# Fitting an antibody to an SH3 domain-containing protein

How does a binder cover a surface where acidic loop residues, aromatic rings and an arginine lie close together? Burying rings is usually favorable, but charged groups stripped of water need new partners. This is the problem posed by a site on an SH3 domain-containing protein from Gammaproteobacteria.

Target sequence: MQFLVINPHSSQYPNPIQFNAGEQVSLGVEDTEFPGWVRTTTGDGNQGWAPKSYFRVENGEAIALCDYSARELDTQVGEHLTLKQSLLGWGWVENAQGERGWVPLNTLKMAG

Starting antibody Fv: VH: QITLKESGPTLVKPTQTLTLTCTVSGFSLTSASVHWIRQPPGKALEWLGVIFTSGYTEYNAAFMSRLTITKDNSKNQVVLTMNNMDPVDTATYYCARWLGMLNKKNYWGQGTLVTVSS VL: DIQMTQSPSSLSASVGDRVTITCKASQDISAFLAWYQQKPGKAPKLLIYDNSKLQTGVPDRFSGSGYGTDFTFTISSLQPEDIATYFCQQEAEYPLTFGQGTKLEIK

This is the structural model for those sequences.
């Protein structure tokens, strides 16, 4: 599904977190502007945000249920993107160069 | 330019209800959350609660029996209501926008001192 | 609730000195820690988030380190404008909780 960028996005996470299913992480508070996203520290000590639903929490330990990358894309107004997945106010998109990453859905509008 | 400003009474009598209004500018309450924090004179900051973009609220359990946070998105206002004020509630009250996924900065209002005395 | 305990409560140092302040959490908070500067009559200013990341516009003489329960805030070369109270804050769970502060004075 094609979308048009109506507001630019600039990533604030130049070293995005990633994890594979089965990895243990540490979770912090939920984001209050994008509910359902939680602060996440991966085993290498790196920090970012991930969907709360991607984890099983048992005895205070959070275990990843799936593979995940927190990579974001930088975008410019007028750029066309293909939406691959939407989740909790964010879209996993692909640009014309084949690069993939998260962008806020409110920076996009459906291309007619 | 993001700004927040607290307004309301600066003097409240014990047992009265405090109502403070946080007026925001430079962002929309449909896409941002607002926290309330207070600081008693000479003491540590105390987090009171937050209203999420969705309107869901999270309160500090120490205050939740007498604390309500509401908002009016169209008026750019977030309202703190605290019942049954006591002299120990004397503090500077701040509203703030906290860092999150998009916003990497904390923005604080200037604060308003509320004195609770007879 | 997670209790944050700072040390020392006050500190006096000379311009150019290395200053170190510690913060202890009552439970493991991984790296979900921030450091603030507060000058009299002003709202707090965020210096460091996620334990070690400098907020935009903050001089690199400020740094943070640690993991789990023990955290350190450092000013590598103290400047006259650094007179303030400094405190830590955890973001591992609600309620957000703050250290009691360290008052820093210049000799």
């Amino acid at each position: 599904m094609q979308f048009l960028v109506i507001n630019p996005h600039s990533s604030q996470y130049p070293n995005p977190i990633q994890f594979n299913a089965g990895e243990q992480v540490s979770l912090g508070v939920e984001d209050t502007e994008f509910p359902g996203w939680v602060r996440t520290t991966t085993g290498d000590g790196n920090q970012g945000w991930a969907p709360k639903s991607y984890f099983r929490v048992e005895n205070g330990e959070a275990i990843a249920l799936c593979d995940y990358s927190a990579r974001e894309l930088d975008t410019q107004v007028g750029e066309h993107l293909t939406l691959k997945q939407s989740l909790l106010g964010w879209g996993w998109v692909e640009n014309a160069q084949g690069e993939r990453g998260w962008v806020p859905l409110n920076t996009l509008k459906m291309a007619g | 330019q993001i700004t927040l400003k607290e307004s309301g009474p600066t003097l409240v009598k014990p047992t009265q209800t405090l109502t403070l209004t946080c007026t925001v500018s430079g962002f929309s309450l449909t896409s941002a959350s607002v926290h309330w924090i207070r600081q008693p004179p000479g003491k540590a900051l105390e987090w009171l609660g937050v209203i999420f973009t969705s309107g869901y609220t999270e309160y500090n359990a120490a205050f939740m029996s007498r604390l309500t946070i509401t908002k009016d998105n169209s008026k750019n206002q977030v309202v703190l209501t605290m019942n049954n004020m006591d002299p120990v509630d004397t503090a500077t009250y701040y509203c703030a926008r906290w860092l999150g996924m998009l916003n990497k900065k904390n923005y604080w209002g200037q604060g308003t001192l509320v004195t609770v005395s007879s | 609730d997670i209790q944050m305990t700072q040390s020392p409560s006050s500190l006096s140092a000379s311009v150019g000195d290395r200053v170190t302040i510690t913060c202890k959490a009552s439970q493991d908070i991984s790296a979900f820690l921030a450091w603030y500067q507060q000058k009299p009559g002003k709202a707090p200013k965020l210096l460091i988030y996620d334990n070690s990341k400098l907020q935009t516009g903050v001089p690199d003489r400020f740094s943070g380190s640690g993991y789990g329960t023990d955290f350190t805030f450092t000013i590598s070369s103290l400047q006259p404008e650094d007179i303030a109270t400094y405190f830590c804050q955890q973001e591992a769970e609600y309620p957000l909780t703050f250290g009691q502060g360290t008052k820093l004075e210049i000799k």

H: and L: mark the antibody's heavy and light chains, each numbered sequentially, and residues without a prefix belong to the target. Every structure and binding outcome here comes from prediction, not measurement. Each mutant is built on and compared with the working design, the best one so far.

## H:Met101Phe + L:Ala31Ser

Q: What happens when CDR-H3 gains a ring and CDR-L1 a hydroxyl?

A: The mutant is predicted to bind much more weakly. H:Met101 nestles among Asp31, Phe34, Trp37, Trp49 and Trp90, while L:Ala31 only grazes Thr41 and Gln47. A rigid ring may fit that aromatic pocket less well than flexible methionine, but the mutant cannot be placed reliably, and neither mutation is tested alone.

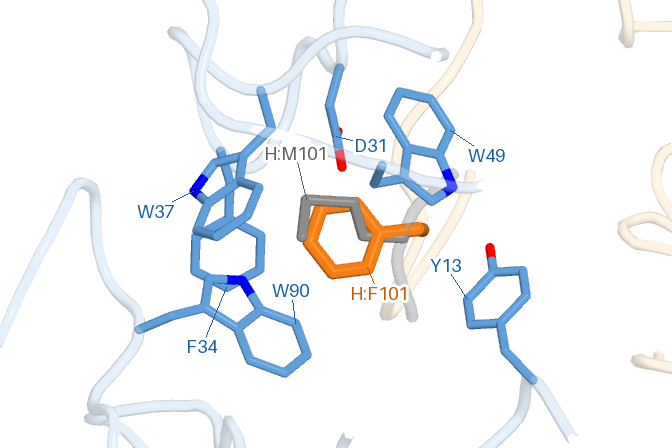
H:Met101Phe, with the old side chain gray, the new one orange, and target residues including Phe34, Trp37, Trp49 and Trp90 blue. In every panel, a dashed line is a polar contact in that particular model; the text goes by what most predictions agree on, which may be fewer bonds.

## H:Ser33Thr + H:Leu102Glu

Q: How does an extra methyl in CDR-H1 fare alongside an acid in CDR-H3?

A: Predicted binding is far weaker. H:Ser33 hydrogen-bonds to Thr32 and, through its backbone, Glu33, while H:Leu102 lies against Phe34 and Trp90. Crowding the loop or burying a charge beside rings could each be costly. With no dependable model of the pair, the cause stays open.

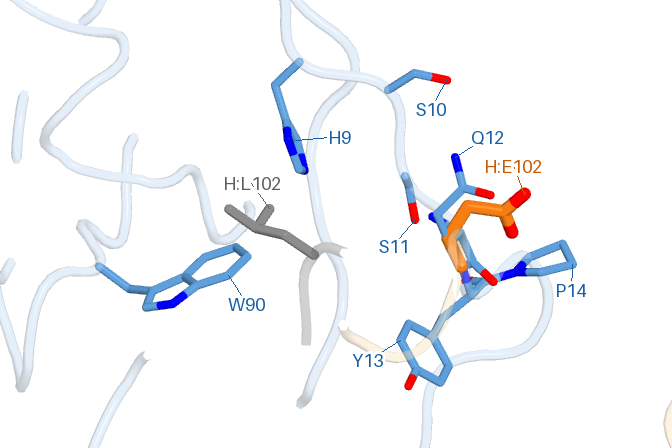
H:Leu102Glu, overlaid on the earlier design's pose, near the target's His9, Gln12, Tyr13 and Trp90.

## L:Ala31Ile

Q: What does a larger hydrophobic side chain do in CDR-L1?

A: This mutant is expected to bind much more weakly. Alanine brushes Thr41 and Gln47, whereas isoleucine brushes only Gln47. Neighboring L:Phe32 loses its packing against Ser26 and Thr40, and L:Asp50 loses Gln47. The extra bulk seems to displace useful neighbors while adding little itself.

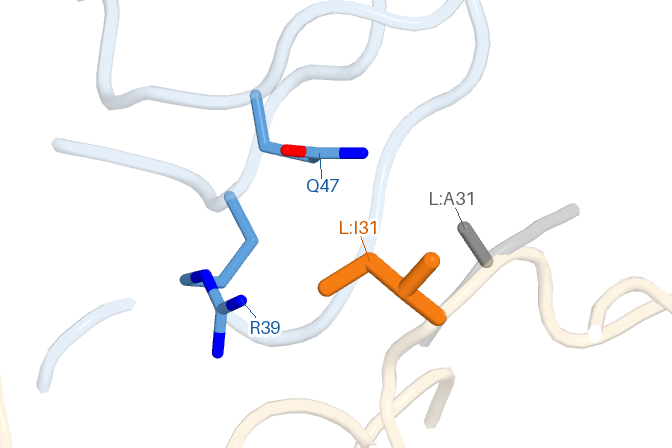
L:Ala31Ile beside the target's Arg39 and Gln47.

## L:Phe32Lys

Q: What if lysine replaces this CDR-L1 ring?

A: Modelled binding weakens sharply. Phenylalanine spreads across the strand residues Ser26, Leu27, Gly28, Arg39 and Thr40. Lysine still rests on Leu27, Gly28 and Arg39, and adds hydrogen bonds to Ser26 and Thr41. These apparently cannot replace a broad, flat face, and a positive charge near Arg39 may add to the cost.

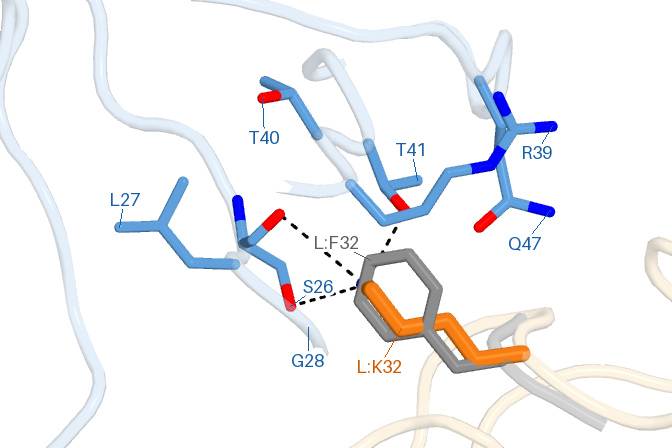
L:Phe32Lys with the target's Ser26 to Gly28 and Arg39 to Thr41.

## H:Leu102Thr

Q: How does a smaller, more polar residue do here in CDR-H3?

A: Predicted binding is about the same, and leucine stays. Threonine touches Phe34 and Trp90 as leucine does, suggesting that this contact does not need leucine's full bulk.

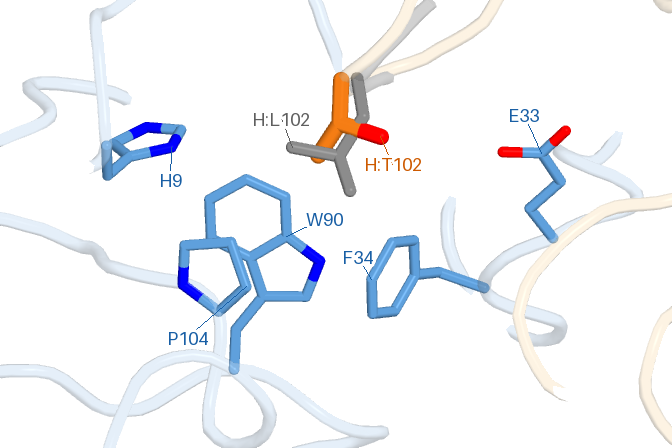
H:Leu102Thr near the target's Phe34 and Trp90.

## H:Gly100Ile + L:Glu91Ile

Q: What follows from placing isoleucine in both CDR-H3 and CDR-L3?

A: The pair is predicted to bind far more weakly, and no trustworthy complex emerges. H:Gly100 skims Tyr13, Asp31 and Trp49, where a side chain may not fit. L:Glu91 makes a backbone hydrogen bond with Val29 and a salt bridge with Arg39, and isoleucine cannot form that bridge. Either mutation could be responsible.

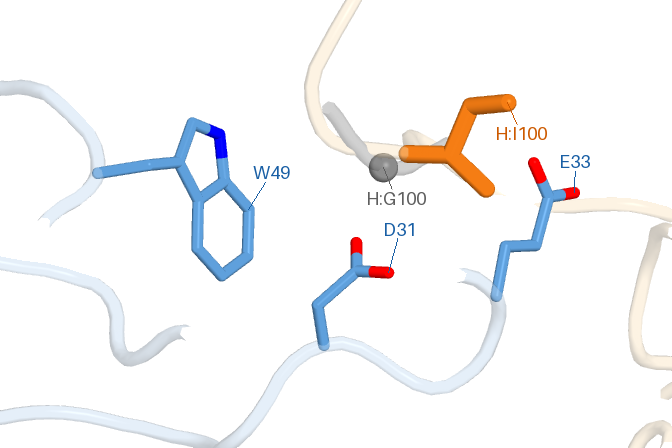
H:Gly100Ile with the target's Asp31, Glu33 and Trp49.

## H:Arg97Ser

Q: What does serine in place of arginine do at the base of CDR-H3?

A: Computed binding is much weaker. The salt bridge to Glu33 disappears, and serine finds no lasting partner. Glu33 also trades its hydrogen bond with the H:Ser33 backbone for bonds with the H:Met101 and H:Leu102 backbones. These neutral partners appear to be poor substitutes for a countercharge.

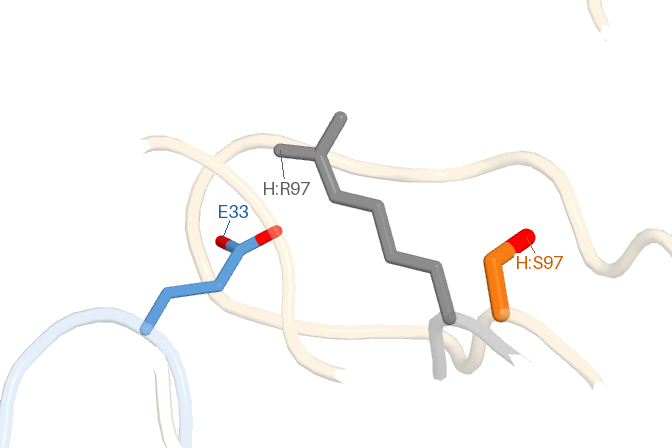
H:Arg97Ser and the target's Glu33.

## L:Tyr94Arg

Q: What if a CDR-L3 tyrosine becomes arginine?

A: The mutant is predicted to bind more tightly and replaces the starting antibody as the working design. Arginine keeps the hydrogen bond to the Glu30 backbone but gives up packing against Val29. The contacts alone do not explain the gain, though attraction to the acidic loop is plausible.

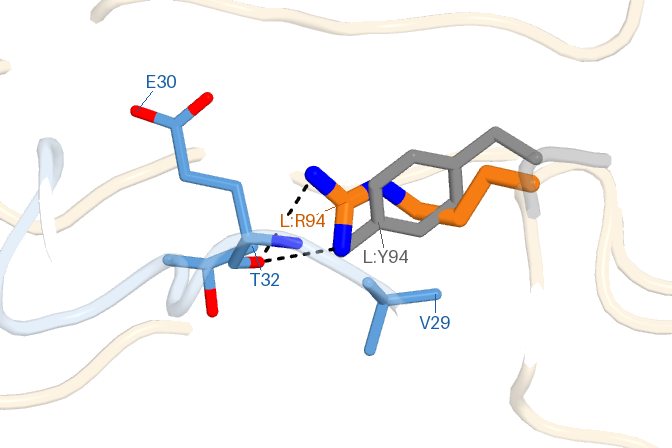
L:Tyr94Arg beside the target's Val29, Glu30 and Thr32.

## H:Met101Pro

Q: How does proline fare in the middle of CDR-H3?

A: Expected binding is far weaker, and the mutant's placement is uncertain. Proline lacks both methionine's reach into the aromatic pocket and the backbone NH that probably supplies its hydrogen bond to Asp31. It may also bend the loop.

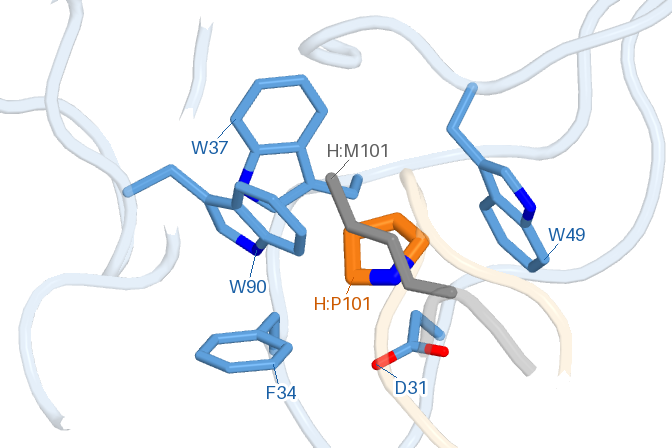
H:Met101Pro among the target's Asp31, Phe34, Trp37, Trp49 and Trp90.

## H:His35Ser

Q: What comes of shrinking this CDR-H1 histidine?

A: The mutant is predicted to bind more weakly. Histidine makes only glancing contact with Thr32, and serine has no stable contact. A hydrogen bond from the H:Gly100 backbone to Tyr13 also goes, so histidine may help support CDR-H3.

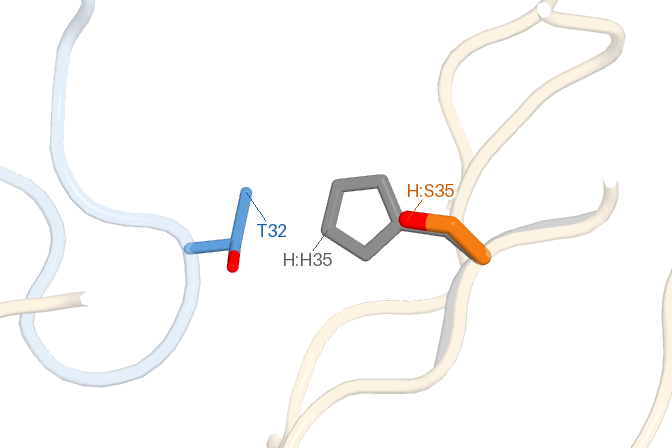
H:His35Ser near the target's Thr32.

## L:Phe32Ala

Q: What if the CDR-L1 ring is trimmed to a methyl?

A: Predicted binding becomes much weaker, with no reliable bound structure. Alanine is too small to span the strands that phenylalanine covers. Since it adds no charge, the result suggests that losing the ring also matters in the lysine mutant.

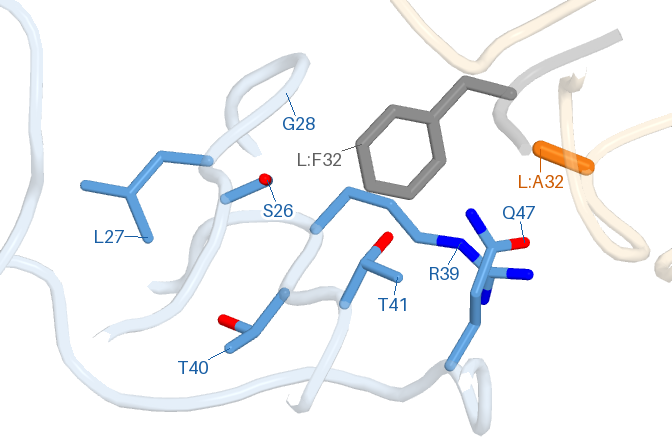
L:Phe32Ala with the target's Ser26 to Gly28 and Arg39 to Thr41.

## H:Lys104Pro + L:Ala92Lys

Q: What happens when CDR-H3 swaps a lysine for proline while CDR-L3 acquires a lysine?

A: Modelled binding is tighter, and both mutations enter the working design. H:Pro104 keeps contact with Tyr13 but loses lysine's packing and hydrogen bond with Gln12, which H:Asn103 now touches. L:Lys92 retains the backbone pairing with Val29 and adds a hydrogen bond to the Leu27 backbone, while H:Thr53 loses its bond to Glu33. The new bond or a stiffer CDR-H3 could help, but this mutant cannot separate them.

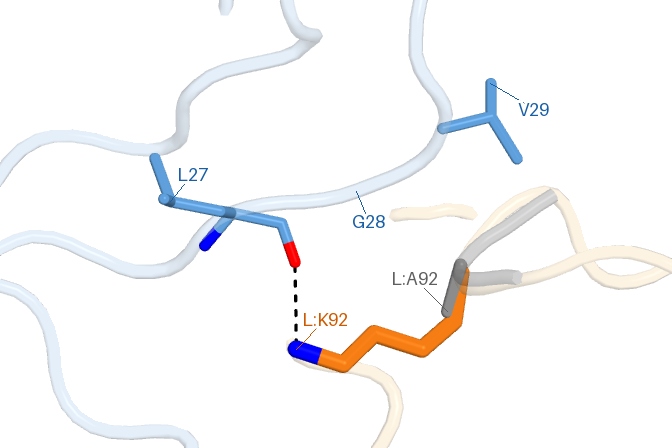
L:Ala92Lys beside the target's Leu27, Gly28 and Val29.

## H:Asn103Arg

Q: How does arginine do next to the new CDR-H3 proline?

A: This mutant is expected to bind more tightly and becomes the working design. Like asparagine, arginine rests against Gln12, and its backbone now hydrogen-bonds to Tyr13, although H:Thr53 loses its packing against Glu33. Because the new bond uses the backbone, the benefit may lie in how the loop sits.

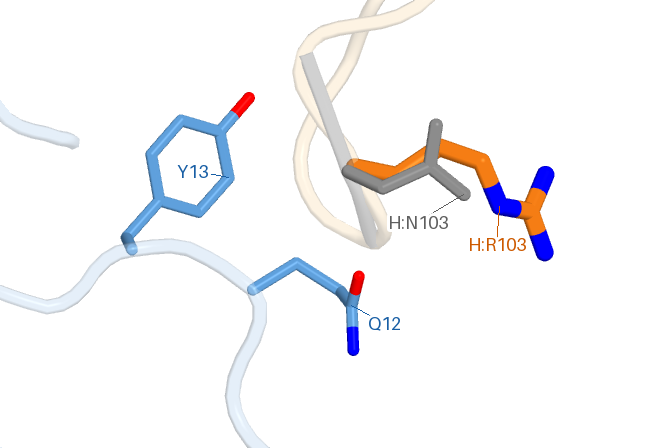
H:Asn103Arg with the target's Gln12 and Tyr13.

## H:Tyr56Ser

Q: What does removing this CDR-H2 ring do?

A: Predicted binding is essentially unchanged, so tyrosine stays. Neither residue consistently reaches the target. Elsewhere, H:His35 gains a hydrogen bond to Thr32, L:Glu91 settles against Val29 and H:Phe52 leaves Pro35, shifts that seem to balance out.

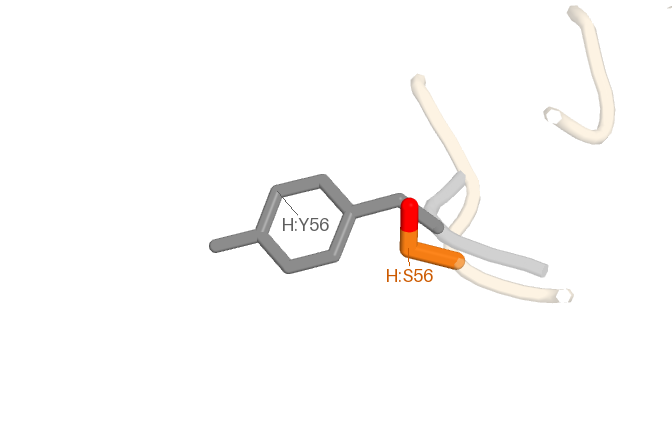
H:Tyr56Ser, with no target residue near enough to draw.

## H:Pro104Leu

Q: What if leucine takes the place of the CDR-H3 proline?

A: The mutant is predicted to bind more weakly. In the working design, proline touches both Gln12 and Tyr13. Leucine reaches only Tyr13, and H:Arg103 also loses Gln12. Light-chain contacts rearrange around Gln47, with both gains and losses. Hydrophobicity alone seems unable to do proline's job.

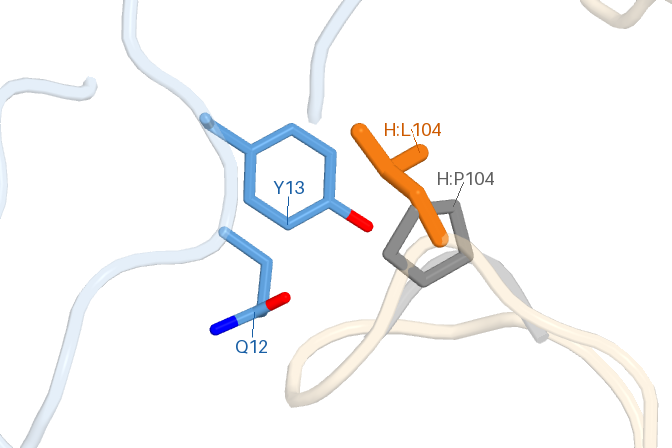
H:Pro104Leu beside the target's Gln12 and Tyr13.

## H:Thr53Asn + H:Leu102Trp

Q: How do an amide in CDR-H2 and a large ring in CDR-H3 fare together?

A: Computed binding is far weaker. H:Asn53 packs against Glu33 and bonds to its backbone, where threonine makes only light contact. H:Trp102 keeps Phe34 but exchanges Trp90 for the target's Pro104, and H:Arg103 loses its bond to Tyr13. Tryptophan may push the loop aside, though neither mutation is isolated.

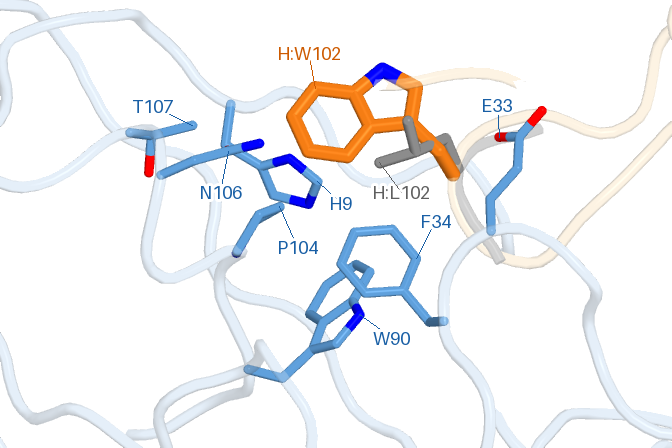
H:Leu102Trp near the target's Phe34, Trp90 and Pro104.

## H:Pro104Lys

Q: What happens when the original lysine returns to CDR-H3?

A: Predicted binding weakens, so proline stays. Lysine touches Gln12 and Tyr13 and regains its bond to the Gln12 backbone, but H:Arg103 loses its hold on both residues. This reversal shows that proline contributes in the current design, perhaps by positioning its neighbor, which also fits the leucine result.

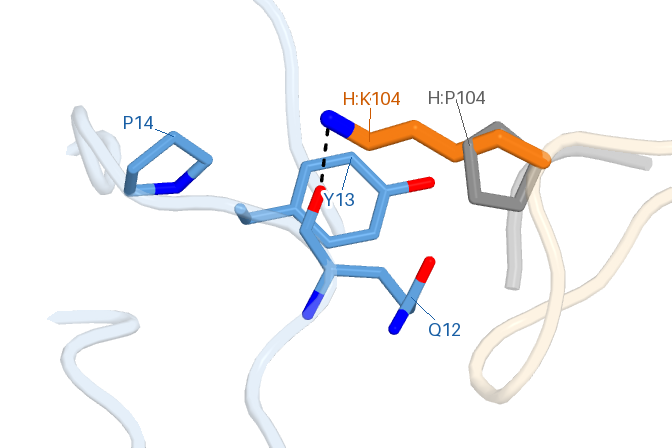
H:Pro104Lys with the target's Gln12, Tyr13 and Pro14.

## The resulting design

The best design carries H:Asn103Arg + H:Lys104Pro + L:Ala92Lys + L:Tyr94Arg. It is predicted to bind much more tightly than the starting antibody, and its interface is modelled with confidence.

Final sequence: VH: QITLKESGPTLVKPTQTLTLTCTVSGFSLTSASVHWIRQPPGKALEWLGVIFTSGYTEYNAAFMSRLTITKDNSKNQVVLTMNNMDPVDTATYYCARWLGMLRPKNYWGQGTLVTVSS VL: DIQMTQSPSSLSASVGDRVTITCKASQDISAFLAWYQQKPGKAPKLLIYDNSKLQTGVPDRFSGSGYGTDFTFTISSLQPEDIATYFCQQEKERPLTFGQGTKLEIK

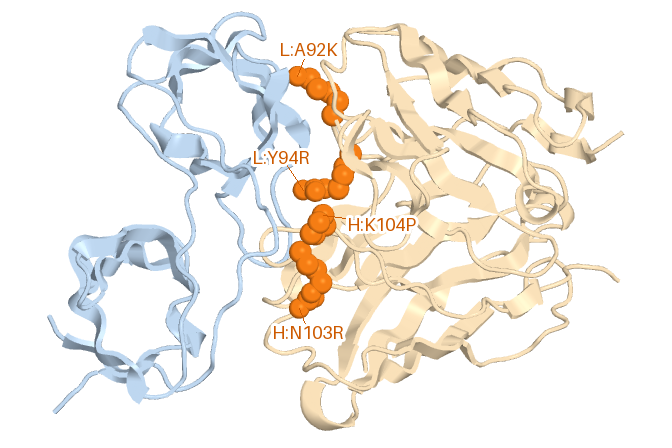
The whole final complex, with the target pale blue, the antibody pale orange and the mutated side chains as orange spheres.

## What this target wants

The predictions favor flexible, hydrophobic H:Met101 in the aromatic pocket, the flat ring of L:Phe32 across the strands, and positive H:Arg97 opposite Glu33. Around these anchors, they favor L:Arg94 beside the acidic loop and H:Arg103 with rigid H:Pro104 against Gln12 and Tyr13. L:Lys92 bonds to the target's backbone, although its separate value is untested.

There is some latitude at H:Leu102, which accepts threonine, and at H:Tyr56, which accepts serine. The predictions disfavor replacing the anchors, enlarging L:Ala31 to isoleucine or shrinking H:His35 to serine. Bulk at H:Gly100 and glutamate or tryptophan at H:Leu102 are suspect, but only from paired mutations. A new hydrogen bond is not enough to make a mutation favorable when it costs broad packing or a neighbor's contacts.